# Greasy Helices, Acidic Loop: An Antibody Meets a HepT Toxin

How does one antibody surface satisfy two neighbours that want opposite things? That is the chemical problem here. One part of the site is helical and largely apolar, the kind of surface that rewards close packing. Beside it runs a loop with two acidic side chains, a proline and exposed backbone, where charge and hydrogen bonding should matter more.

The target is a HepT family RNase toxin from Gammaproteobacteria, part of a type VII toxin-antitoxin system. The binder is an antibody Fv, one heavy and one light variable domain. Every structure and every outcome in this talk is computed, not measured, and whether any of these designs really binds is unknown.

Target sequence: MILAEKLESLRKCVRRLEEKRAASIAELRADQDRQDILTLNLTRAVQLCVDMATHMLTTTEEPAPATMGEAFDGLAHLGLIDSTLQTQLKAAVGFRNVAIHNYQ

Starting design, heavy then light: VH: QVQLVQSGAEVKKPGASVKVSCKASGYTFTSYVIHWVRQAPGQRLEWMGWIQHELGSTRYSQKFQDRVTITRDTSTTTAYMELSSLRSEDTAVYYCALYFRSKGGTLTDIWGQGTMVTVSS VL: DIVMTQSPDSLAVSLGERATINCKSSQSLENSGNGKNYLAWYQQKPGQPPNLLIYWGSKRASGVPDRFSGSGSGTDFTLTISSLQAEDVAVYYCHQSFSDDRTFGGGTKVEIK

Predicted complex (target, then binder):
Amino acid sequence: MILAEKLESLRKCVRRLEEKRAASIAELRADQDRQDILTLNLTRAVQLCVDMATHMLTTTEEPAPATMGEAFDGLAHLGLIDSTLQTQLKAAVGFRNVAIHNYQ
Amino acid sequence: QVQLVQSGAEVKKPGASVKVSCKASGYTFTSYVIHWVRQAPGQRLEWMGWIQHELGSTRYSQKFQDRVTITRDTSTTTAYMELSSLRSEDTAVYYCALYFRSKGGTLTDIWGQGTMVTVSS
Amino acid sequence: DIVMTQSPDSLAVSLGERATINCKSSQSLENSGNGKNYLAWYQQKPGQPPNLLIYWGSKRASGVPDRFSGSGSGTDFTLTISSLQAEDVAVYYCHQSFSDDRTFGGGTKVEIK
């Protein structure tokens, strides 16, 4: 199932993020490999959330999202996520967009 | 092509429960939302709730939330609507429905044939 | 709970003439985030399930003839059948999906005069 596959990939990203979490900002700043692994997995996690949201919306009356953030607006309107999670996910899209620009 | 086939008509006594099935068939659908809608004779349509088939997430109408349970079986692509504590005013045709997008992104709907539930003493 | 009020309750129209059905909601159906009106129109012929005609207030569903059009915004919406055909005899319902607790209008029966 498409959602089940994406969810398992998301869980892998979350596990990887938990494994590589730095104990402090100083530790994070000192370790370029850790920064790269965390950035990659955060970026992938956000993209998977957007892909899952977009997939769920295709069988509803919600409009096709024009932006990644709009995918989460559609889920919130359907009641599948609350407004707090909606806001957090949209902020995560902002982070992902900045991270992609920084790593070109 | 997608089809929704519902279980047959039921006659129930007040206080009983009814469980209506809705089997979806169609090769290309792995994620969809099934809505349940009823219509008493000569009355307007009433939305009862929906289930997202893959996740099992549900939403219920406030009118029905205390008596309705919507479930699904992913292995048989079947959704179920169970209405408990039946009363005579629950006599209605019960429909399942879904939306999907055709080529070009235009929305369409598919409805089951309806299941008549009659509640009488 | 959003109340949907249709008018008229019934309508008799000659073949080839225009039929106009109105729907009013107790609150705005426009989502401020995407600008869409979460208002749909359904057709129900005798002995059949409903069938989607219009969504987002004005967008025709797949396979719906051009003679069906939807208009309006906010709280006031209109379904127009520009040239009534014999197969258009049905009950028409407006429906809001703006709130979690979706509701239908009372229906408008359209008949041939």

Numbers run sequentially along each chain. Binder residues carry the word heavy or light; the others belong to the target.

## The site and the starting design

On the target, the helices contribute Leu3, Ala4, Leu7, Met52, His55, Met56 and His77, among others. The loop contributes Thr60, Glu61, Glu62 and Pro63, and a second loop brings Gly79 and Leu80.

In the starting model, the heavy chain covers mostly the helices and the Leu80 side. The light chain sits over the acidic loop: light Tyr38 hydrogen-bonds to Glu62, light Trp56 bonds to the backbone of Glu61, and light Arg102 forms a salt bridge with Glu61. This design is our first template.

## The light chain's third loop at His77

With light Phe98Asn, the predicted affinity of the binder for the target rises. This residue sits in the third light loop. As Phe, it reaches His77 only through a backbone hydrogen bond; as Asn, its side chain makes a hydrogen bond to His77. Light Tyr38 also gains packing on Glu61, while light Ser97 loses its own. A plausible reading is that a polar side chain suits this histidine better than a greasy ring. The Asn design becomes the template.

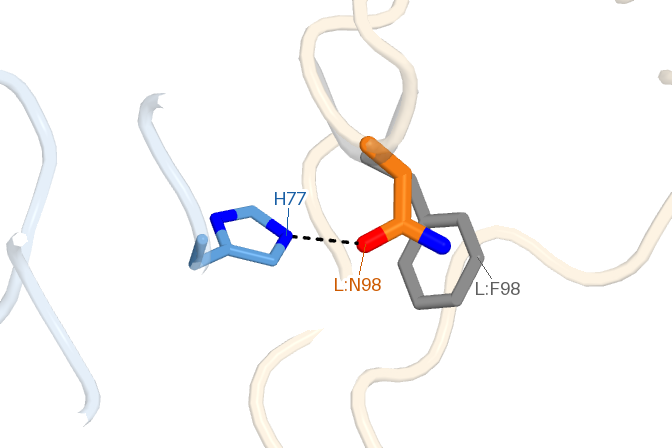
Close-up of light Phe98Asn, with the old side chain in gray, the new one in orange and the target's His77 in blue. Here and below, any dashes link polar atoms that lie close in one sampled model; the text goes by what most predictions agree on, which may be fewer bonds.

## The heavy chain's first loop near Thr59

The short version for heavy Tyr32Asn: likely no change. Tyr32, in the first heavy loop, packs against Thr59, and the smaller Asn still does. Heavy Thr74 picks up a contact with Met1. Presumably the aromatic ring contributes little that Asn cannot replace. The template stays as it is.

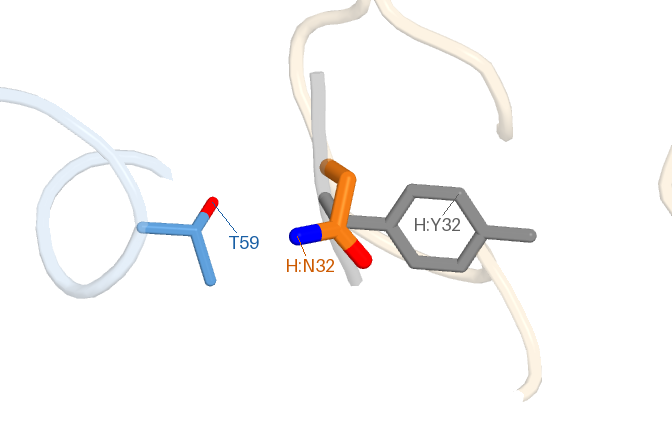
Close-up of heavy Tyr32Asn with the target's Thr59.

Heavy Thr30Ile, set against the template: predicted equivalent. In the same loop, Thr30 rests on the target's Ile2. Ile is the greasier side chain, yet it holds no steady contact with the target. The lost touch was probably worth little. We keep the template with Thr30.

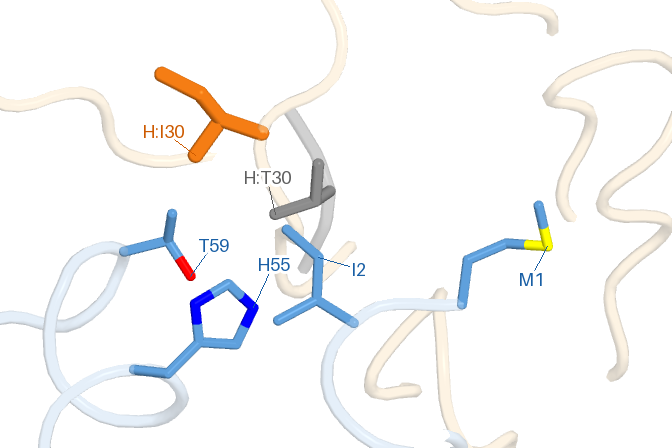
Close-up of heavy Thr30Ile with the target's Met1, Ile2, His55 and Thr59.

## The acidic loop and its surroundings

With heavy Leu107Ile/light Tyr38Trp, the predicted affinity falls, and by a large margin. Heavy Leu107, in the third heavy loop, packs on Glu61. Light Tyr38, in the first light loop, packs on Glu61, Glu62 and His77 and hydrogen-bonds to Glu62. For the double variant, the model finds no placement it can trust, so we cannot see what replaces those contacts. Nor can we say which replacement does the damage. The template is unchanged.

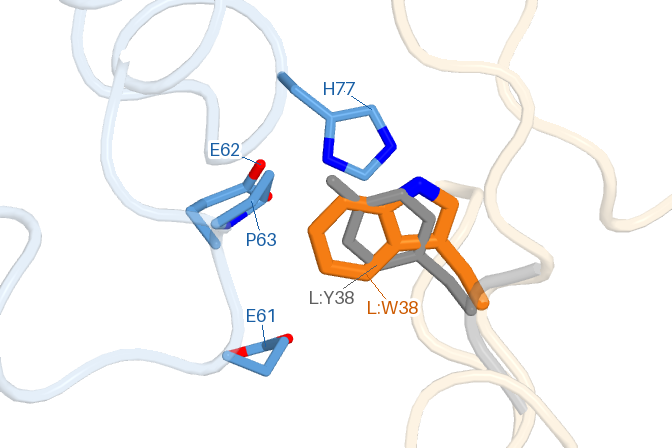
Close-up of light Tyr38Trp, laid onto the earlier design's pose, with the target's Glu61, Glu62, Pro63 and His77.

The short version for light Asn98Thr: likely worse binding. Asn98 hydrogen-bonds to His77; Thr is also polar, but it only grazes that histidine. Farther away, heavy Glu54 loses a hydrogen bond to the backbone of Ala4. The shorter Thr side chain may simply not reach as well. Asn98 stays in the template.

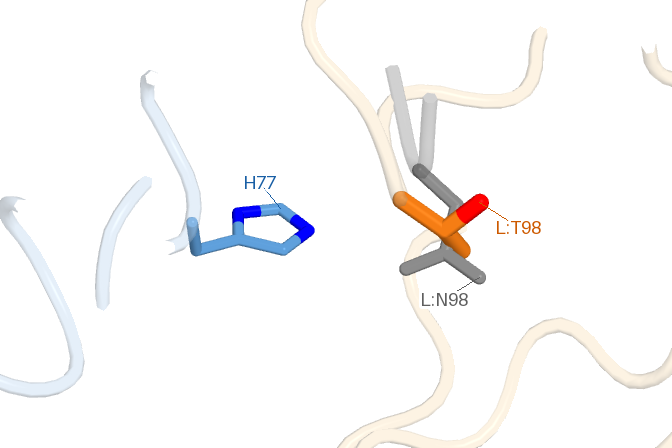
Close-up of light Asn98Thr with the target's His77.

Heavy Gln52Glu/light Asn98Phe, set against the template: predicted far worse. Heavy Gln52, in the second heavy loop, makes only light contact with Leu3 and Met56. Light Asn98 holds the hydrogen bond to His77, and Phe is what the starting design had there. Neither new side chain gets a reliable placement. Giving up the Asn probably costs something, since the reverse exchange helped on its own, but the share due to Glu52 remains open. The template carries on without either change.

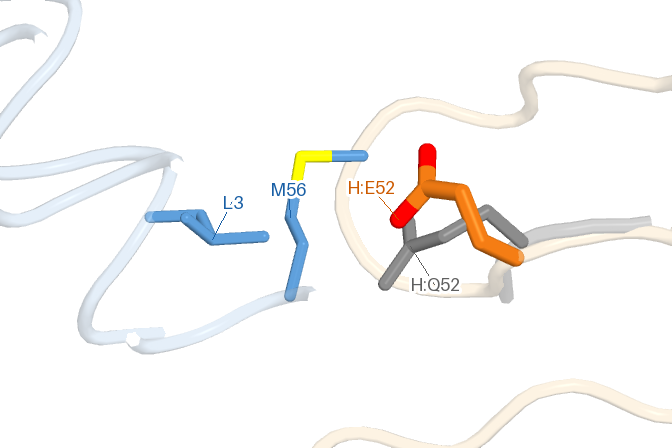
Close-up of heavy Gln52Glu with the target's Leu3 and Met56.

With heavy Val33Ser/light Ser97Tyr, the predicted affinity falls steeply. Heavy Val33, in the first heavy loop, has slight contact with Thr59. Light Ser97, in the third light loop, hydrogen-bonds to Glu61. The modelled complex is too uncertain to show where Ser33 or Tyr97 would go. Tyr is much bulkier than Ser, so crowding is one possibility, but the pair cannot be pulled apart. Both original residues remain.

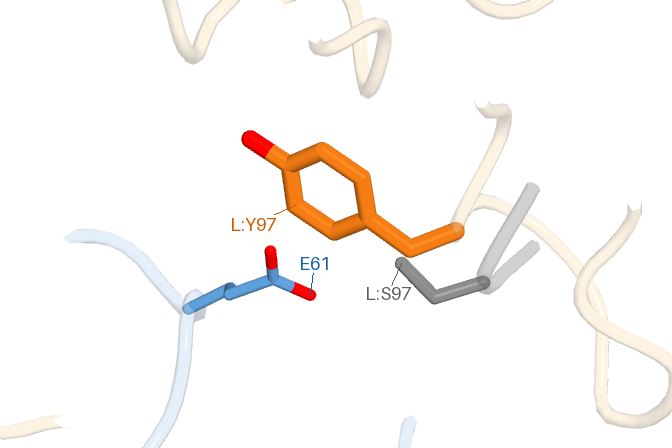
Close-up of light Ser97Tyr with the target's Glu61.

The short version for light Trp56Val: likely much worse binding. Trp56, in the second light loop, does two jobs: its side chain hydrogen-bonds to the backbone of Glu61, and it packs on Pro63. Val is smaller and has no side-chain group for a hydrogen bond, which probably explains much of the loss. The variant's own pose is not dependable, so its new contacts stay unknown. Trp56 stays.

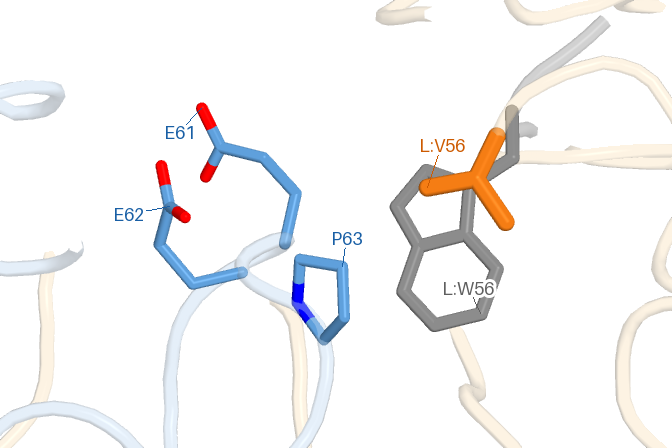
Close-up of light Trp56Val with the target's Glu61, Glu62 and Pro63.

Light Tyr38Leu, set against the template: predicted far worse. This time position 38 changes alone. Tyr38 packs on Glu61, Glu62 and His77 and hydrogen-bonds to Glu62. Leu keeps some greasy bulk but lacks both the ring and the hydroxyl, and the model cannot place it with confidence. Losing the bond to Glu62 is a likely part of the cost. The template keeps its Tyr.

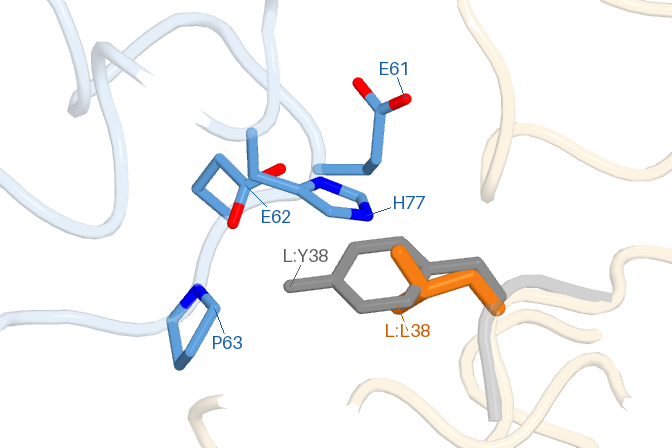
Close-up of light Tyr38Leu, laid onto the earlier design's pose, with the target's Glu61, Glu62, Pro63 and His77.

With light Ser97Asn, the predicted affinity falls. Ser97 hydrogen-bonds to Glu61 through its side chain. Asn gives that up and instead makes a backbone hydrogen bond to His77, while light Tyr38 loses its packing on Glu61. Asn is polar too, so polarity alone does not seem to be enough; the larger side chain may fit less well. Ser97 remains in the template.

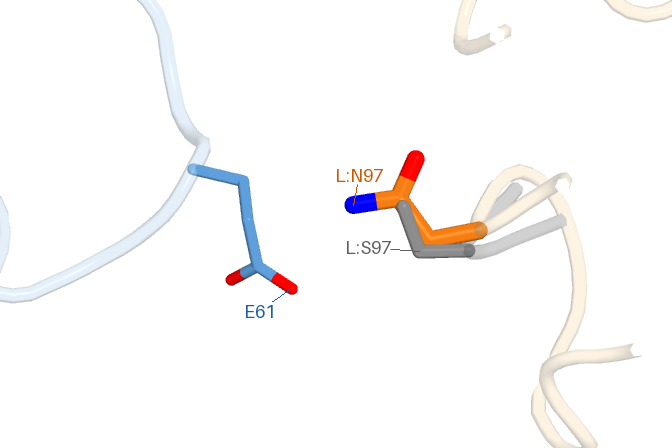
Close-up of light Ser97Asn with the target's Glu61.

## The helical patch around Leu3, and His77

The short version for heavy Glu54Phe/light Asn31Leu: likely better binding. Heavy Glu54, in the second heavy loop, packs on Met1 and Leu3 and hydrogen-bonds to the backbone of Ile2, Leu3 and Ala4. Phe gives up those bonds and packs on Leu3, Ala4 and Leu7. Light Asn31, in the first light loop, barely meets His77, whereas Leu packs on it.

There are losses too: heavy Ser31 leaves His55 and heavy Leu55 leaves Leu3, though heavy Gln52 now packs on Leu80. Greasy side chains on a largely greasy patch make sense, but the two replacements arrive together and their shares are unknown. Both go into the new template.

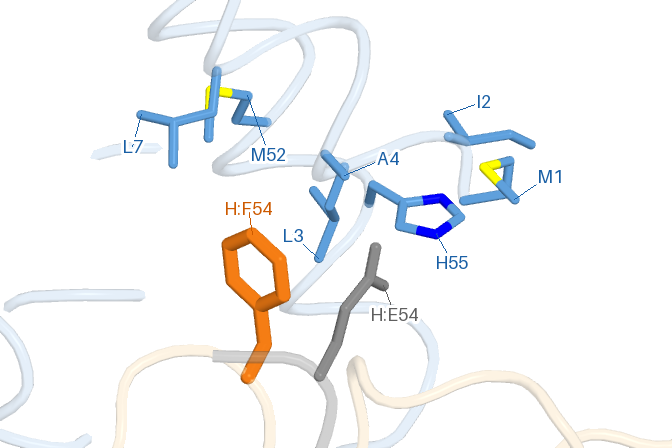
Close-up of heavy Glu54Phe with the target's Met1, Ile2, Leu3, Ala4, Leu7, Met52 and His55.

## Light Tyr38 beside the two glutamates

Light Tyr38Arg, set against the template: predicted far worse. On paper, a positive charge beside Glu61 and Glu62 looks attractive. But Tyr38 packs on both glutamates and His77 and hydrogen-bonds to Glu62, and the model offers no trustworthy placement for Arg. Charge alone apparently does not make up for the aromatic ring and its hydroxyl. The template is not altered.

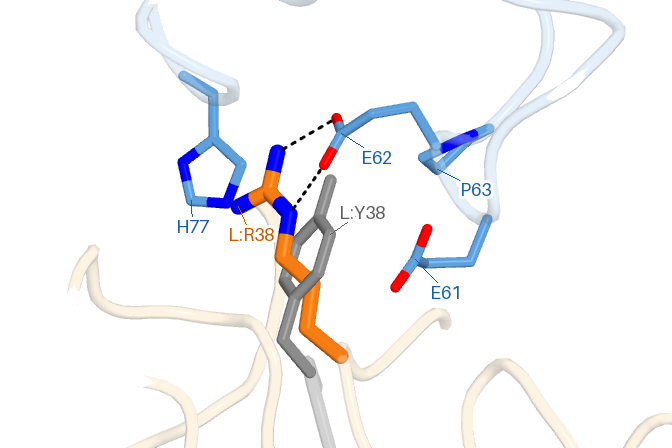
Close-up of light Tyr38Arg with the target's Glu61, Glu62, Pro63 and His77.

## The heavy first loop and its neighbours

With heavy Val33Phe, the predicted affinity rises. Val33 only brushes Thr59 and Thr60. Phe packs on Thr60, Leu78 and Leu80, and its neighbours join in: heavy Trp50 gains packing on Gly79 and heavy Leu55 on Leu80. The larger apolar side chain probably helps by covering more of the leucine surface. This design is now the template.

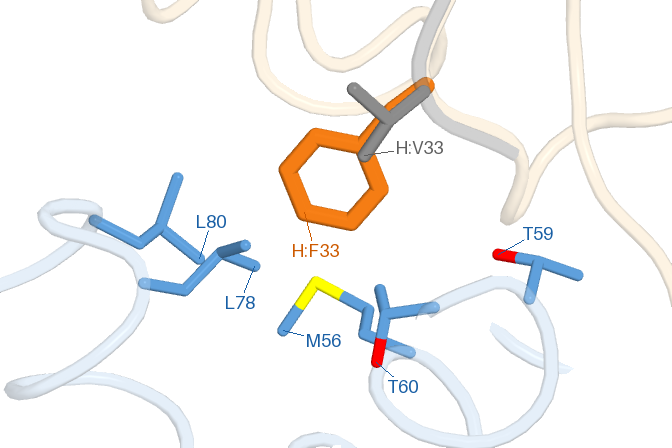
Close-up of heavy Val33Phe with the target's Met56, Thr59, Thr60, Leu78 and Leu80.

The short version for heavy Tyr32Phe/heavy Thr106Gly: likely no change. Tyr32 has a faint contact with Thr59, and Phe packs there more firmly. Position 106, in the third heavy loop, has no steady target contact before or after. Heavy Tyr99 gains packing on Thr60. These extra contacts bring no predicted gain, and the contacts do not say why. The template stands.

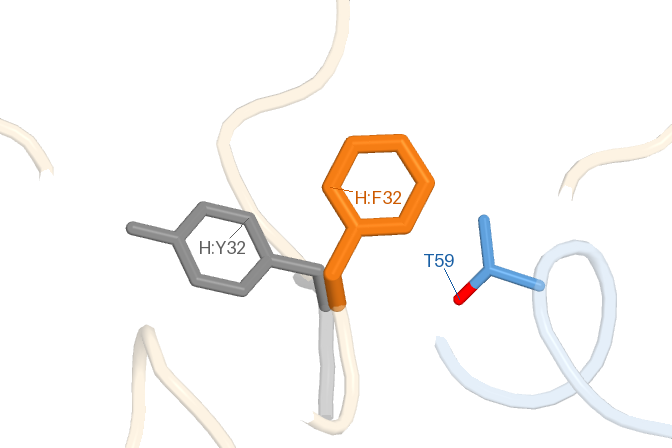
Close-up of heavy Tyr32Phe with the target's Thr59.

Light Glu30Leu, set against the template: predicted equivalent. This first-loop residue has no steady contact with the target as Glu, and none as Leu. Light Asn34 gains packing on Pro63, without a visible benefit. A side chain that does not meet the target probably has little direct influence. We retain Glu30.

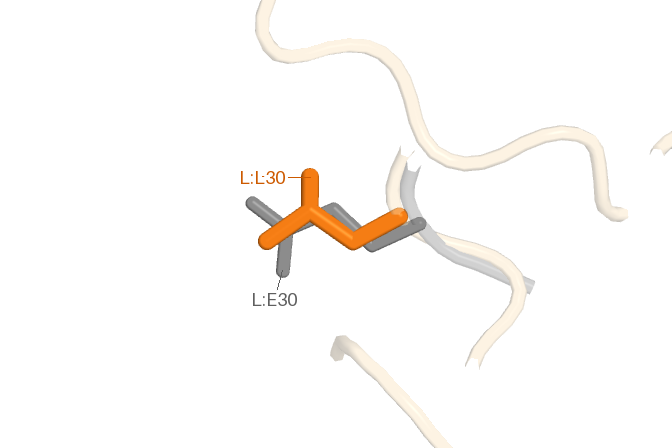
Close-up of light Glu30Leu, with no target residue close enough to be drawn.

With heavy Ser31Ile, the predicted affinity stays where it was. Ser31 packs on Leu3, and its backbone hydrogen-bonds to Thr59. Ile keeps both and adds packing on His55 and Thr59. Why the added packing earns nothing is not clear from the contacts. The template keeps Ser31.

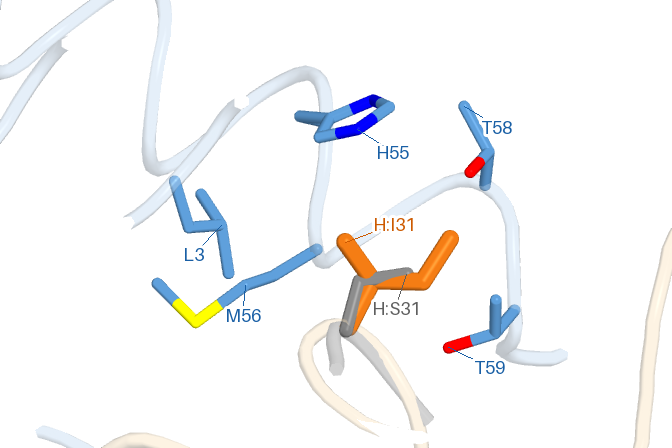
Close-up of heavy Ser31Ile with the target's Leu3, His55, Met56, Thr58 and Thr59.

The short version for heavy Phe100Leu: likely no change. Phe100, in the third heavy loop, lightly touches Thr58 and Thr59; Leu lightly touches Thr59 alone. Heavy Gln52 also loses its packing on Met56. A contact this thin probably leaves little to lose. Phe100 remains.

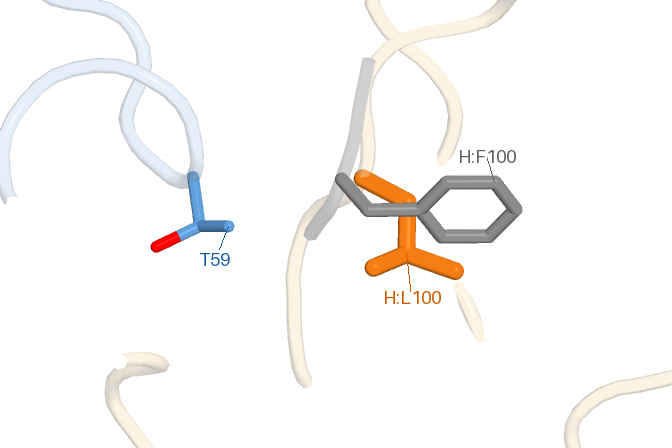
Close-up of heavy Phe100Leu with the target's Thr59.

## The finished complex

The best design is therefore the one carrying heavy Val33Phe, heavy Glu54Phe, light Asn31Leu and light Phe98Asn. It is predicted to bind far better than the starting design, and its modelled interface is confident.

Final design, heavy then light: VH: QVQLVQSGAEVKKPGASVKVSCKASGYTFTSYFIHWVRQAPGQRLEWMGWIQHFLGSTRYSQKFQDRVTITRDTSTTTAYMELSSLRSEDTAVYYCALYFRSKGGTLTDIWGQGTMVTVSS VL: DIVMTQSPDSLAVSLGERATINCKSSQSLELSGNGKNYLAWYQQKPGQPPNLLIYWGSKRASGVPDRFSGSGSGTDFTLTISSLQAEDVAVYYCHQSNSDDRTFGGGTKVEIK

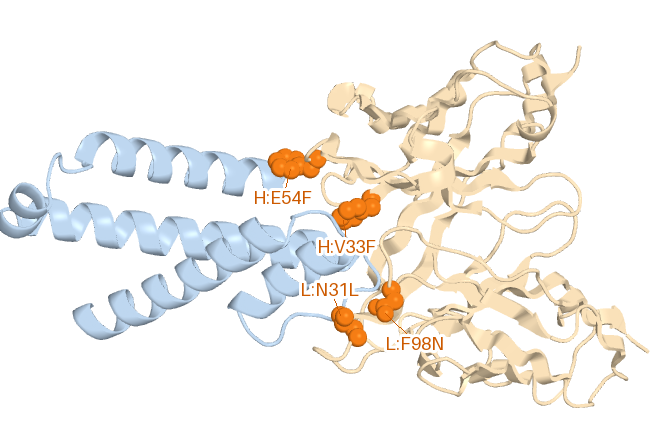
The whole final complex, with the target in pale blue, the binder in pale orange, and the side chains that differ from the start as orange spheres.

## What this target wants from a binder

Over the acidic loop, the predictions favor precise partners. Light 38 wants Tyr: Leu and Arg each cost a great deal alone, and Trp did so alongside a second change. Light 56 wants Trp, which combines a hydrogen bond to the Glu61 backbone with packing on Pro63; Val is the only alternative tried. Light 97 favors the small, polar Ser, since Asn is worse and Tyr fared badly in a pair. Light 98 favors Asn, which addresses His77 better than Phe or Thr.

Over the helices and Leu80, the predictions favor apolar bulk. Heavy 33 wants Phe rather than Val. Phe at heavy 54 and Leu at light 31 are favored as a pair, with their separate merits unresolved.

Other positions look forgiving. Heavy 30, 31 and 100 and light 30 each accept the one replacement tried, and heavy 32 accepts Asn, and Phe when paired with a change at 106. Extra contacts there bring no predicted gain, so counting on them is unwise.

Some contacts were never tested by replacement: heavy Arg101 to the backbone of Thr60 and Glu62, heavy Arg59 to the backbone of Gly79, and light Arg102 in its salt bridge with Glu61. Their chemistry suits the site, and keeping them is the cautious choice.

What should a designer avoid? Trimming light Trp56, swapping light Tyr38 for simple grease or simple charge, and enlarging light Ser97. Heavy Gln52Glu and heavy Leu107Ile deserve caution rather than a verdict, because each was seen only in a failing pair.